# Mutating a minibinder against a Zavarzinia 2Fe-2S ferredoxin

The target was a 2Fe-2S ferredoxin from Zavarzinia.

Target sequence: MSEITVTFVQKDGERRHFTAASGQTLMEVGRAGDVRGILGECGGACSCGTCRVVVEDEAQRRLVGDAGGLEADLLFFFDDNPPGTRLACQIRLAPELDRLVVTVPQD

Starting binder sequence: SLEEERRERRAQREARIRIRRILREFISDEKILRILAENYFRMFKKLRKAPEAYEEYAARPNRIAEHQGVSARDAREIAREVYRLALAL

Predicted structure:
């Protein structure tokens, strides 16, 4: 089975649940579901920063890992990033990320 | 203060226009221009608060520009123009 469940928590607190295929990026799932604040203007090329999410759970943060490279460069410009902030285009879904929950801090 | 906020909003509106003009001298692809304009505008906002940190703040949008195919020389020139703008407005 390659399907997993992901949840986006919108800025207003609304929880949006989706089933997704392993191998998709989190941004692709959010765009397909019309999650507000997931724009992905650059198409996942890691150049725009319009797909920010926050992985709130500490255990899930370890599974997802930290931002590096160009992702870290983009995130630098957002002064108020809480721990666990990532770009959704840089999170590739896999079975171990089943039940991933992220907050979308923008709309 | 309210007047300071209004001045900063005006400066930011002007900066967006001028940054796009700067980028048009180097970039013809409108999608790339739009992406980089936003990144250099973020640099502009940080420079308004801390202009002495120019080298640190410029390095990041310059790397993003290079990732999009802009030469290192052109990226540095763009960053210098954005810096001048942050001081002028």
């Amino acid at each position: 089975m390659s399907e997993i469940t992901v949840t986006f928590v919108q800025k207003d607190g609304e929880r949006r649940h989706f089933t997704a295929a392993s191998g998709q990026t989190l941004m692709e799932v959010g765009r397909a579901g019309d999650v507000r604040g997931i724009l992905g203007e650059c198409g996942g090329a890691c150049s725009c920063g319009t797909c920010r999410v926050v992985v709130e759970d500490e255990a899930q943060r370890r599974l997802v890992g930290d931002a590096g490279g160009l992702e870290a460069d983009l995130l630098f410009f957002f002064d108020d990033n809480p721990p666990g902030t990532r770009l959704a285009c840089q999170i590739r879904l896999a079975p171990e990320l089943d039940r991933l929950v992220v907050t979308v801090p923008q709309d | 203060s309210l007047e300071e906020e209004r001045r900063e909003r005006r400066a930011q509106r002007e900066a967006r226009i001028r940054i796009r003009r700067i980028l048009r001298e180097f970039i013809s692809d409108e999608k790339i221009l739009r992406i980089l304009a936003e990144n250099y505008f973020r640099m502009f906002k940080k420079l308004r608060k801390a202009p002495e940190a120019y080298e640190e703040y410029a390095a990041r949008p310059n790397r993003i520009a290079e990732h999009q195919g802009v030469s290192a020389r052109d990226a540095r020139e763009i960053a210098r123009e954005v810096y001048r703008l942050a001081l002028a407005l």

All structures here were computed, and every effect on binding is a prediction drawn from them, not a measurement.

## R63K

The binder mutation R63K was predicted to weaken binding relative to the starting design, which served as the first reference. Arg63, on binder helix 3, had formed a salt bridge with the target's Asp73. Lysine keeps the charge but is shorter and lacks arginine's broad guanidinium group, so reach or geometry may have mattered. The mutant could not be placed reliably on the target, and the reference was kept.

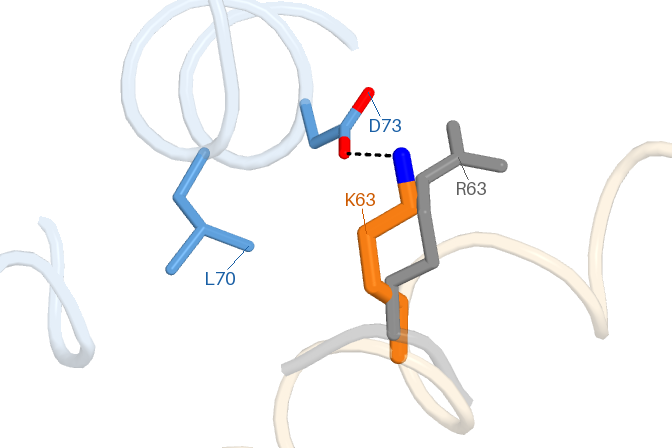
R63K near target Leu70 and Asp73, with the old side chain in gray, the new one in orange and target residues in blue. Each close-up shows one of several predicted models, with close polar atoms joined by dashes; a bond that most other predictions lack is treated as absent in the text.

## I35M

I35M underperformed the reference in silico. Ile35, on binder helix 2, had rested against the target's loop residues Cys42, Ser47 and Cys48. Methionine is also hydrophobic, but its flexible, unbranched chain may have fitted this loop less well. No dependable model of the complex emerged.

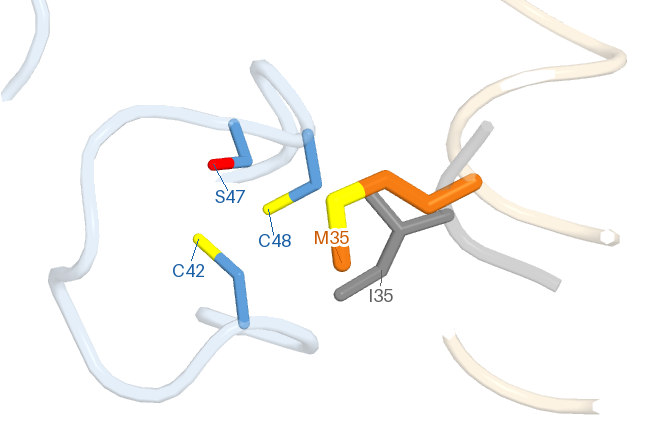
I35M beside target Cys42, Ser47 and Cys48.

## E56P+R60L

This pair of helix 3 mutations was predicted to be deleterious. Binder Glu56 had only grazed the target's Phe76, whereas Arg60 had lain against Asp73, Phe76 and Phe77 and formed a salt bridge with Asp73. Leucine cannot make that bridge, and proline can disrupt a helix. Either could have been responsible, and the mutant's binding mode remained uncertain.

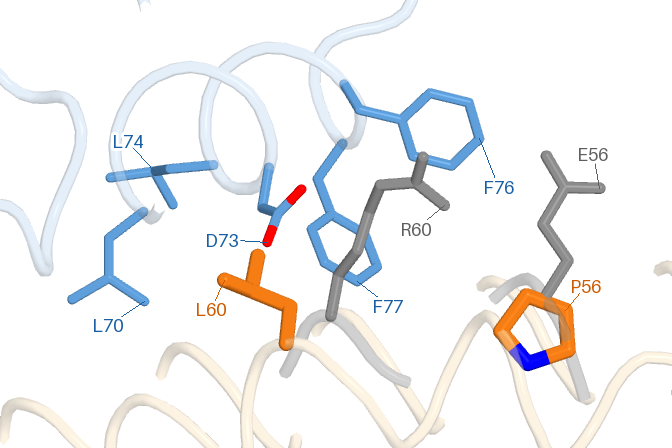
E56P+R60L with target Asp73, Phe76 and Phe77.

## R42Y

R42Y gave a predicted loss. Arg42, on binder helix 2, had donated a hydrogen bond to the backbone of target Cys48 while lying against Phe77 and Phe78. Tyrosine might seem suited to aromatic neighbors, but its rigid ring probably could not serve both roles. The mutant found no well-defined position on the target.

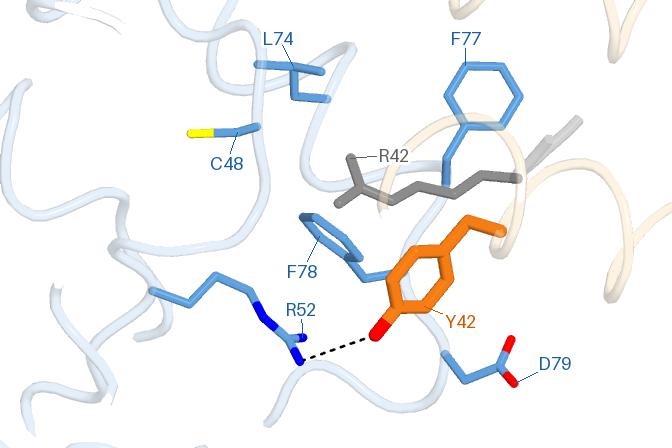
R42Y with target Cys48, Phe77 and Phe78.

## E56R

Reversing a charge with E56R was computed to be unfavorable, and left the docking uncertain. Binder Glu56 had made only marginal contact with the target's Phe76, so the contacts did not explain the result.

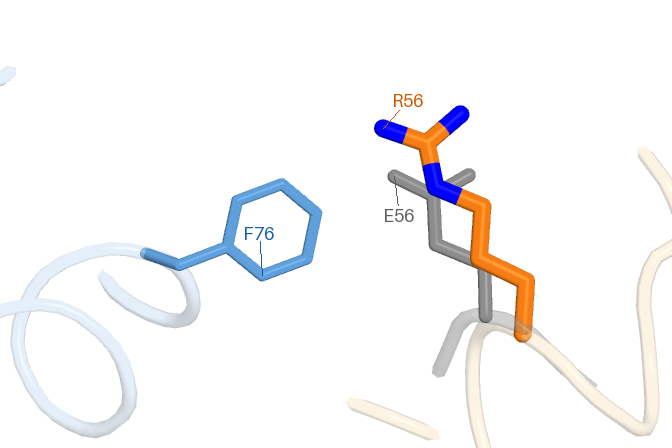
E56R near target Phe76.

## K46Y+R63K

The K46Y+R63K mutant was predicted to bind more weakly. Lys46, on binder helix 2, had leaned on target Phe77 and paired with Asp79, an ionic interaction that tyrosine cannot supply. However, R63K had already been unfavorable alone, so the effect of K46Y could not be separated. No trustworthy bound structure was obtained.

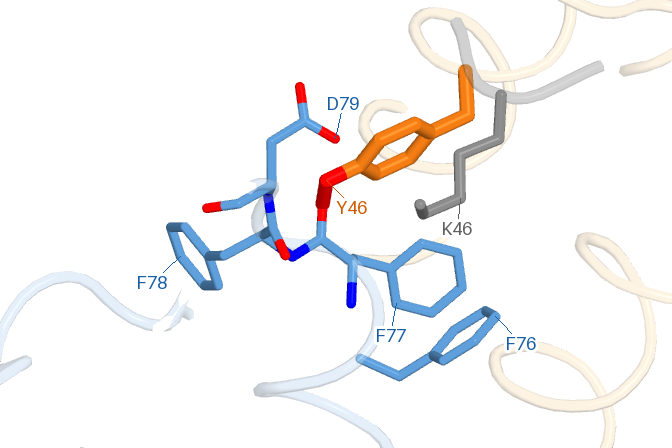
K46Y with target Phe76, Phe77, Phe78 and Asp79.

## N39F+R60Y

Introducing aromatic rings through N39F+R60Y produced a predicted loss. Asn39, on binder helix 2, had been hydrogen-bonded to the backbone of target Ser47, which a phenylalanine side chain cannot do. Tyrosine at binder position 60 removed the charge that had paired with target Asp73. Both were plausible costs, but the complex was too uncertain to distinguish them.

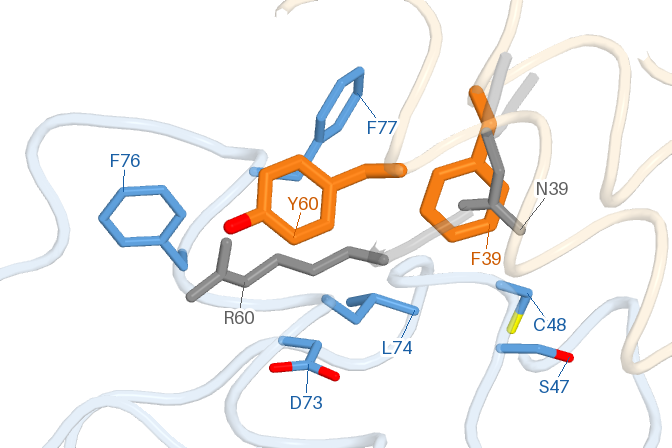
N39F+R60Y with target Ser47, Asp73, Phe76 and Phe77.

## R60Y+Q68R

R60Y+Q68R also underperformed in silico, with no settled binding mode. Gln68, on binder helix 3, had both touched and hydrogen-bonded to target Ser47. Arginine put a longer, charged side chain at that position, but because the mutant also lacked Arg60, the loss could not be assigned to Q68R.

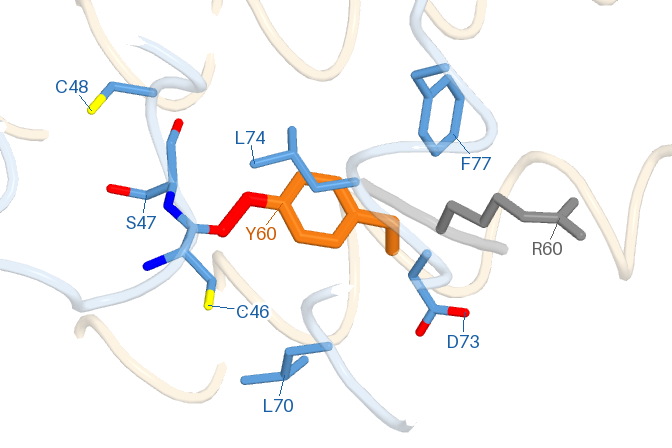
R60Y with target Asp73, Leu74 and Phe77.

## E56L

E56L was predicted to be deleterious. Leucine offered a hydrophobic partner for target Phe76, which Glu56 had scarcely reached, yet the mutant could not be docked convincingly. Since arginine had also been unfavorable here, the glutamate may have supported the binder's own helix or charge balance, although the contacts gave no evidence for this.

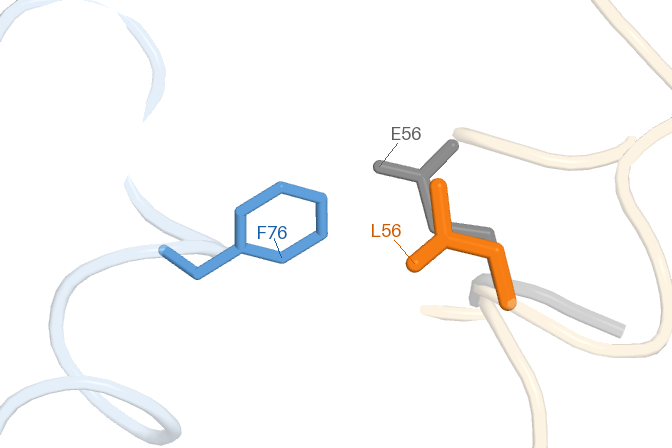
E56L near target Phe76.

## R60Y

On its own, R60Y was computed to be unfavorable, again without a reliable complex. This mutation was therefore sufficient for a predicted loss, and could have accounted for both double mutants that contained it. Binder Arg60 had offered a hydrocarbon stem to target Phe76 and Phe77 and a positive tip to Asp73. Tyrosine could plausibly replace only the first.

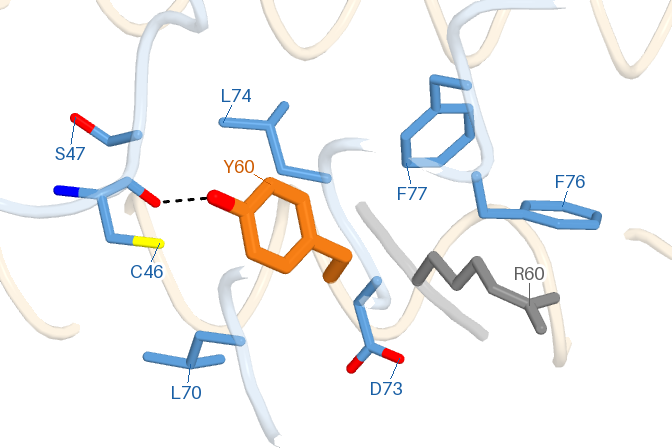
R60Y with target Asp73, Phe76 and Phe77.

## R42N

The R42N mutant was predicted to bind more weakly, and its placement was unresolved. Asparagine can donate hydrogen bonds, but is probably too short to span target Cys48, Phe77 and Phe78 as binder Arg42 had. Taken with R42Y, this suggested a need for arginine's length, flexibility or charge.

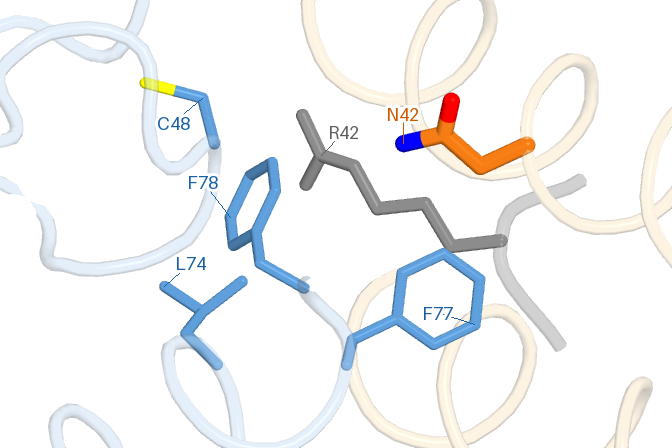
R42N with target Cys48, Phe77 and Phe78.

## N39S+R63Q

N39S+R63Q underperformed in silico, leaving the starting design as the reference. Serine shortened the binder side chain that had reached the backbone of target Ser47, and glutamine removed the charge that had paired with target Asp73. With two changes and no credible bound structure, neither could be singled out.

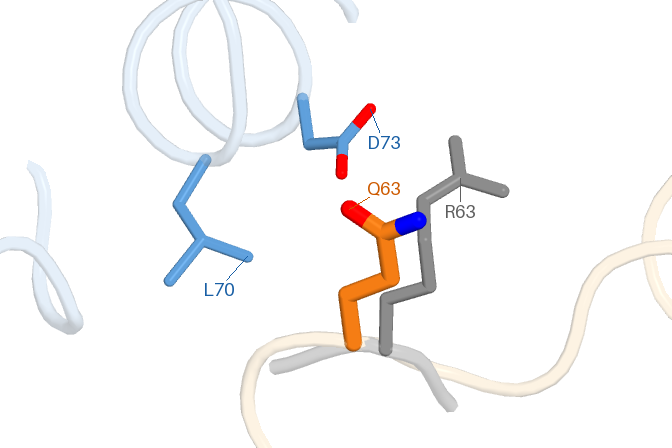
R63Q, with the mutant laid onto the reference's pose, near target Leu70 and Asp73.

## M43F

M43F outperformed the reference in silico and replaced it. Met43, on binder helix 2, had contacted target Phe77, and Phe43 kept the same partner. A larger, more rigid aromatic surface probably fitted that ring better. Elsewhere, binder Ile64 gained contact with target Asp73, while binder Arg42 lost its hydrogen bond to the Cys48 backbone, a loss that did not prevent the predicted gain.

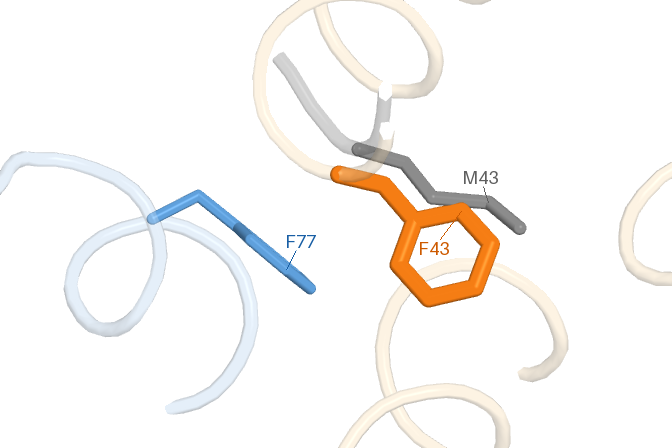
M43F beside target Phe77.

## Y57D

Y57D was predicted to be neutral against the M43F reference and was not adopted at this stage. Tyr57, on binder helix 3, had touched target Phe76, and the much smaller aspartate still did so. The aromatic ring was apparently dispensable at this position.

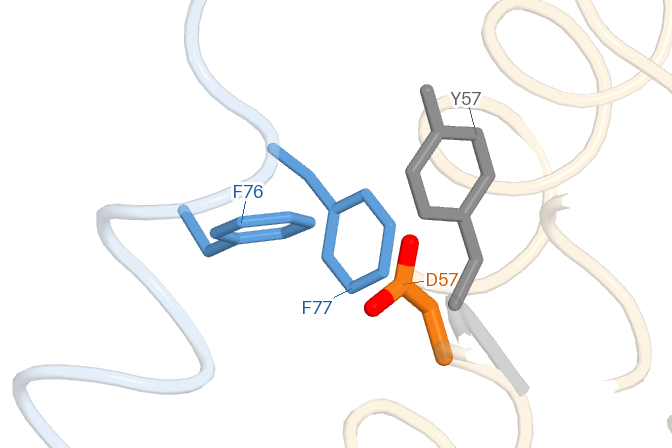
Y57D with target Phe76 and Phe77.

## R60K

R60K left predicted binding essentially unchanged, so Arg60 stayed. Binder Lys60 preserved the contacts with target Asp73, Phe76 and Phe77, including the salt bridge. Unlike leucine and tyrosine, tried in the starting design, lysine retains a positive charge on a long, flexible stem, which appeared to be what this position needed.

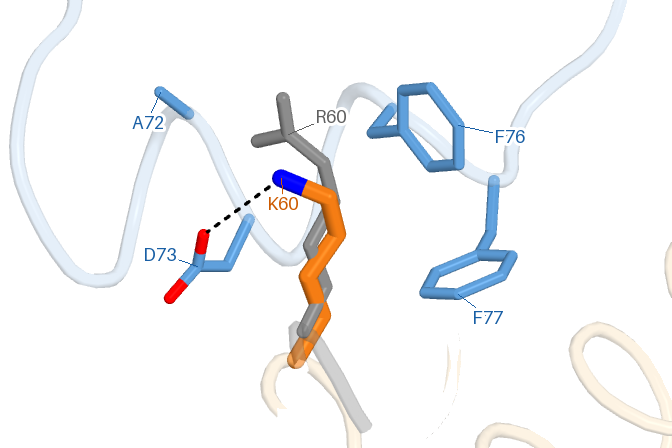
R60K with target Asp73, Phe76 and Phe77.

## Y57D+Q68M

The Y57D+Q68M mutant was predicted to bind more tightly, and both mutations joined M43F in the reference. Binder Asp57 again touched target Phe76. Met68 stayed against target Ser47 but gave up the hydrogen bond that glutamine had made. Because Y57D alone had been neutral, Q68M was the likelier source of the gain, although the two may have acted together. Nonpolar contact perhaps served better here than a hydrogen bond that had to compete with water.

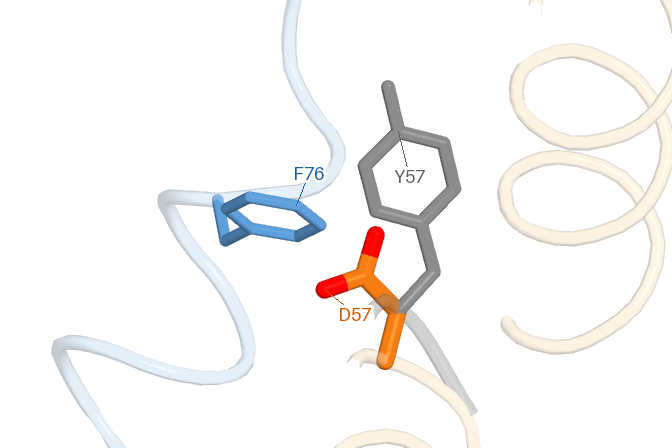
Y57D beside target Phe76.

## P61M

P61M brought a large predicted gain and was carried forward. Pro61, within binder helix 3, had touched target Phe77, as did the methionine that replaced it. Methionine offers a longer, adaptable hydrophobic side chain and restores the backbone NH that proline lacks, so both packing and helix geometry may have improved. Neighboring contacts shifted as well: binder Asp57 reached Phe77, and binder Ile64 left Ser47 while gaining Leu70 and Phe77. This suggested that helix 3 had settled more fully against the target's helical surface.

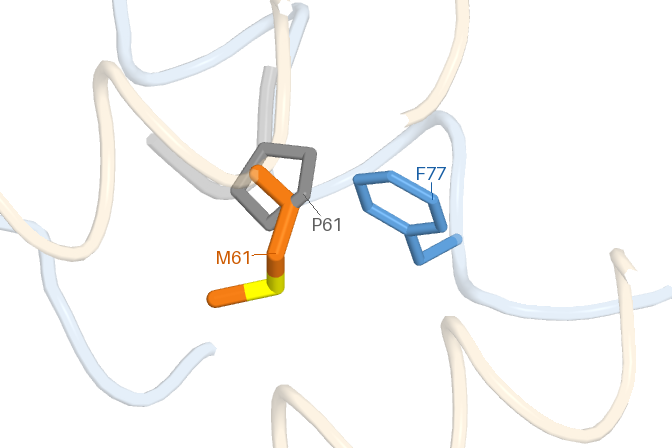
P61M beside target Phe77.

## R63E+I64L

R63E+I64L was computed to be unfavorable and was discarded. Binder Glu63 touched target Leu70, but replaced the salt bridge with a negative charge close to Asp73. Binder Leu64 kept isoleucine's contacts with target Leu70, Leu74 and Phe77 but lost the one with Asp73. The contact between binder Asp57 and Phe77 also disappeared, as did the hydrogen bond from binder Arg42 to Cys48, which had returned in the reference. Charge repulsion was a likely cause, though neither mutation was tested alone.

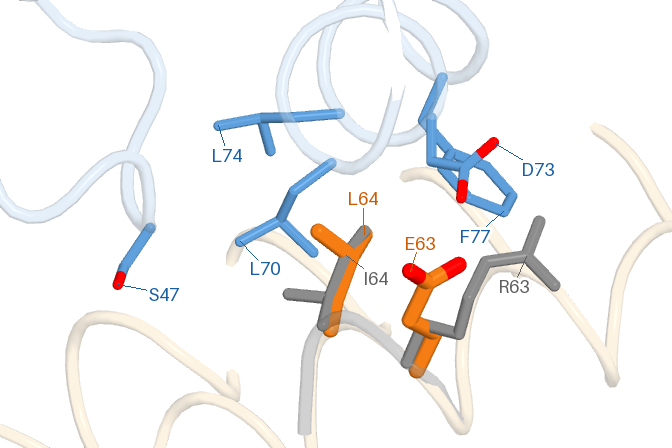
R63E+I64L with target Leu70, Asp73, Leu74 and Phe77.

## A50R+E81R

A50R+E81R was predicted to be neutral, and the reference was retained. Binder position 50 lay in a loop and position 81 on helix 4, and neither made persistent contact with the target before or after mutation. Binder Asp57 lost its contact with target Phe77 at no evident cost. Positive charge added away from the interface appeared to offer little.

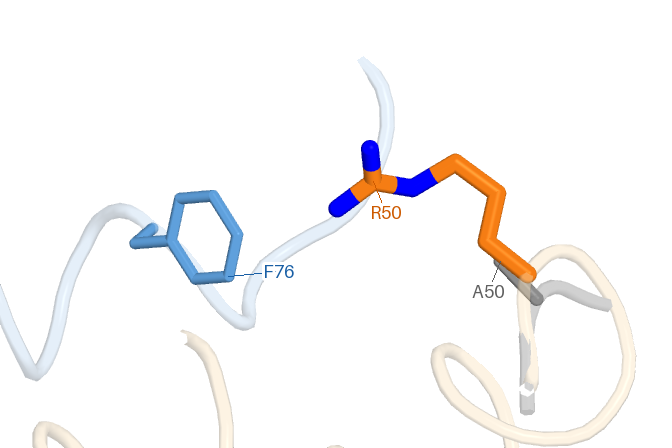
A50R, shown with target Phe76.

## The resulting design

The best design overall was M43F+Y57D+P61M+Q68M. It was predicted to bind far more tightly than the starting design, and its modeled interface was well defined.

Final binder sequence: SLEEERRERRAQREARIRIRRILREFISDEKILRILAENYFRFFKKLRKAPEAYEEDAARMNRIAEHMGVSARDAREIAREVYRLALAL

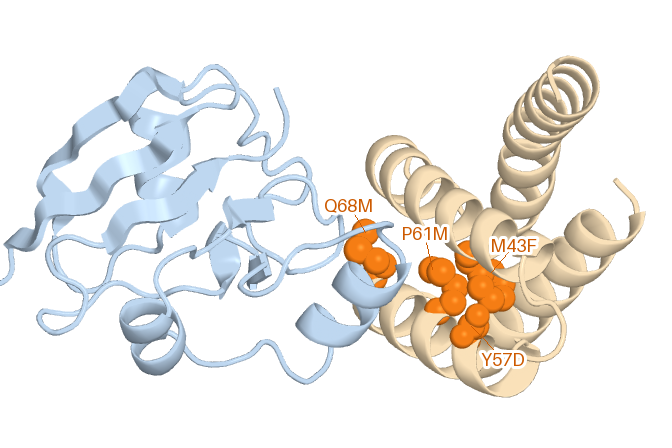
The whole final complex, with the target in pale blue, the binder in pale orange and the side chains that differ from the start as orange spheres.

## What the predictions favor against this target

The predictions favored a hydrophobic surface around the target's Phe77, supplied by binder helices 2 and 3. An aromatic ring at binder position 43 and methionine at position 61 were both beneficial, the latter strongly so, while Ile64 spanned target Leu70, Asp73, Leu74 and Phe77. Position 57 accepted either tyrosine or aspartate.

Near target Asp73, long, positive side chains were preferred. Binder position 63 did best with arginine, whose salt bridge persisted in the final model. Position 60 accepted arginine or lysine, although the final model showed Arg60 packing without its earlier bridge. Binder Lys46 likewise ended without its bridge to target Asp79, instead contacting Phe76 and Phe77 and hydrogen-bonding to the Phe76 backbone.

Along the target loop from Glu41 to Cys48, the favored design combined nonpolar contact from binder Ile35 and Met68 with hydrogen bonds to the target backbone: Asn39 to Ser47, Arg42 to Cys48 and His67 to Ala45. Of these, His67 was never varied, and Asn39 was changed only in double mutants.

The predictions argued against proline at binder position 61, tyrosine at 60, lysine at 63, methionine at 35, tyrosine or asparagine at 42, and probably a negative charge facing target Asp73. They also favored keeping Glu56, despite how little it touched the target.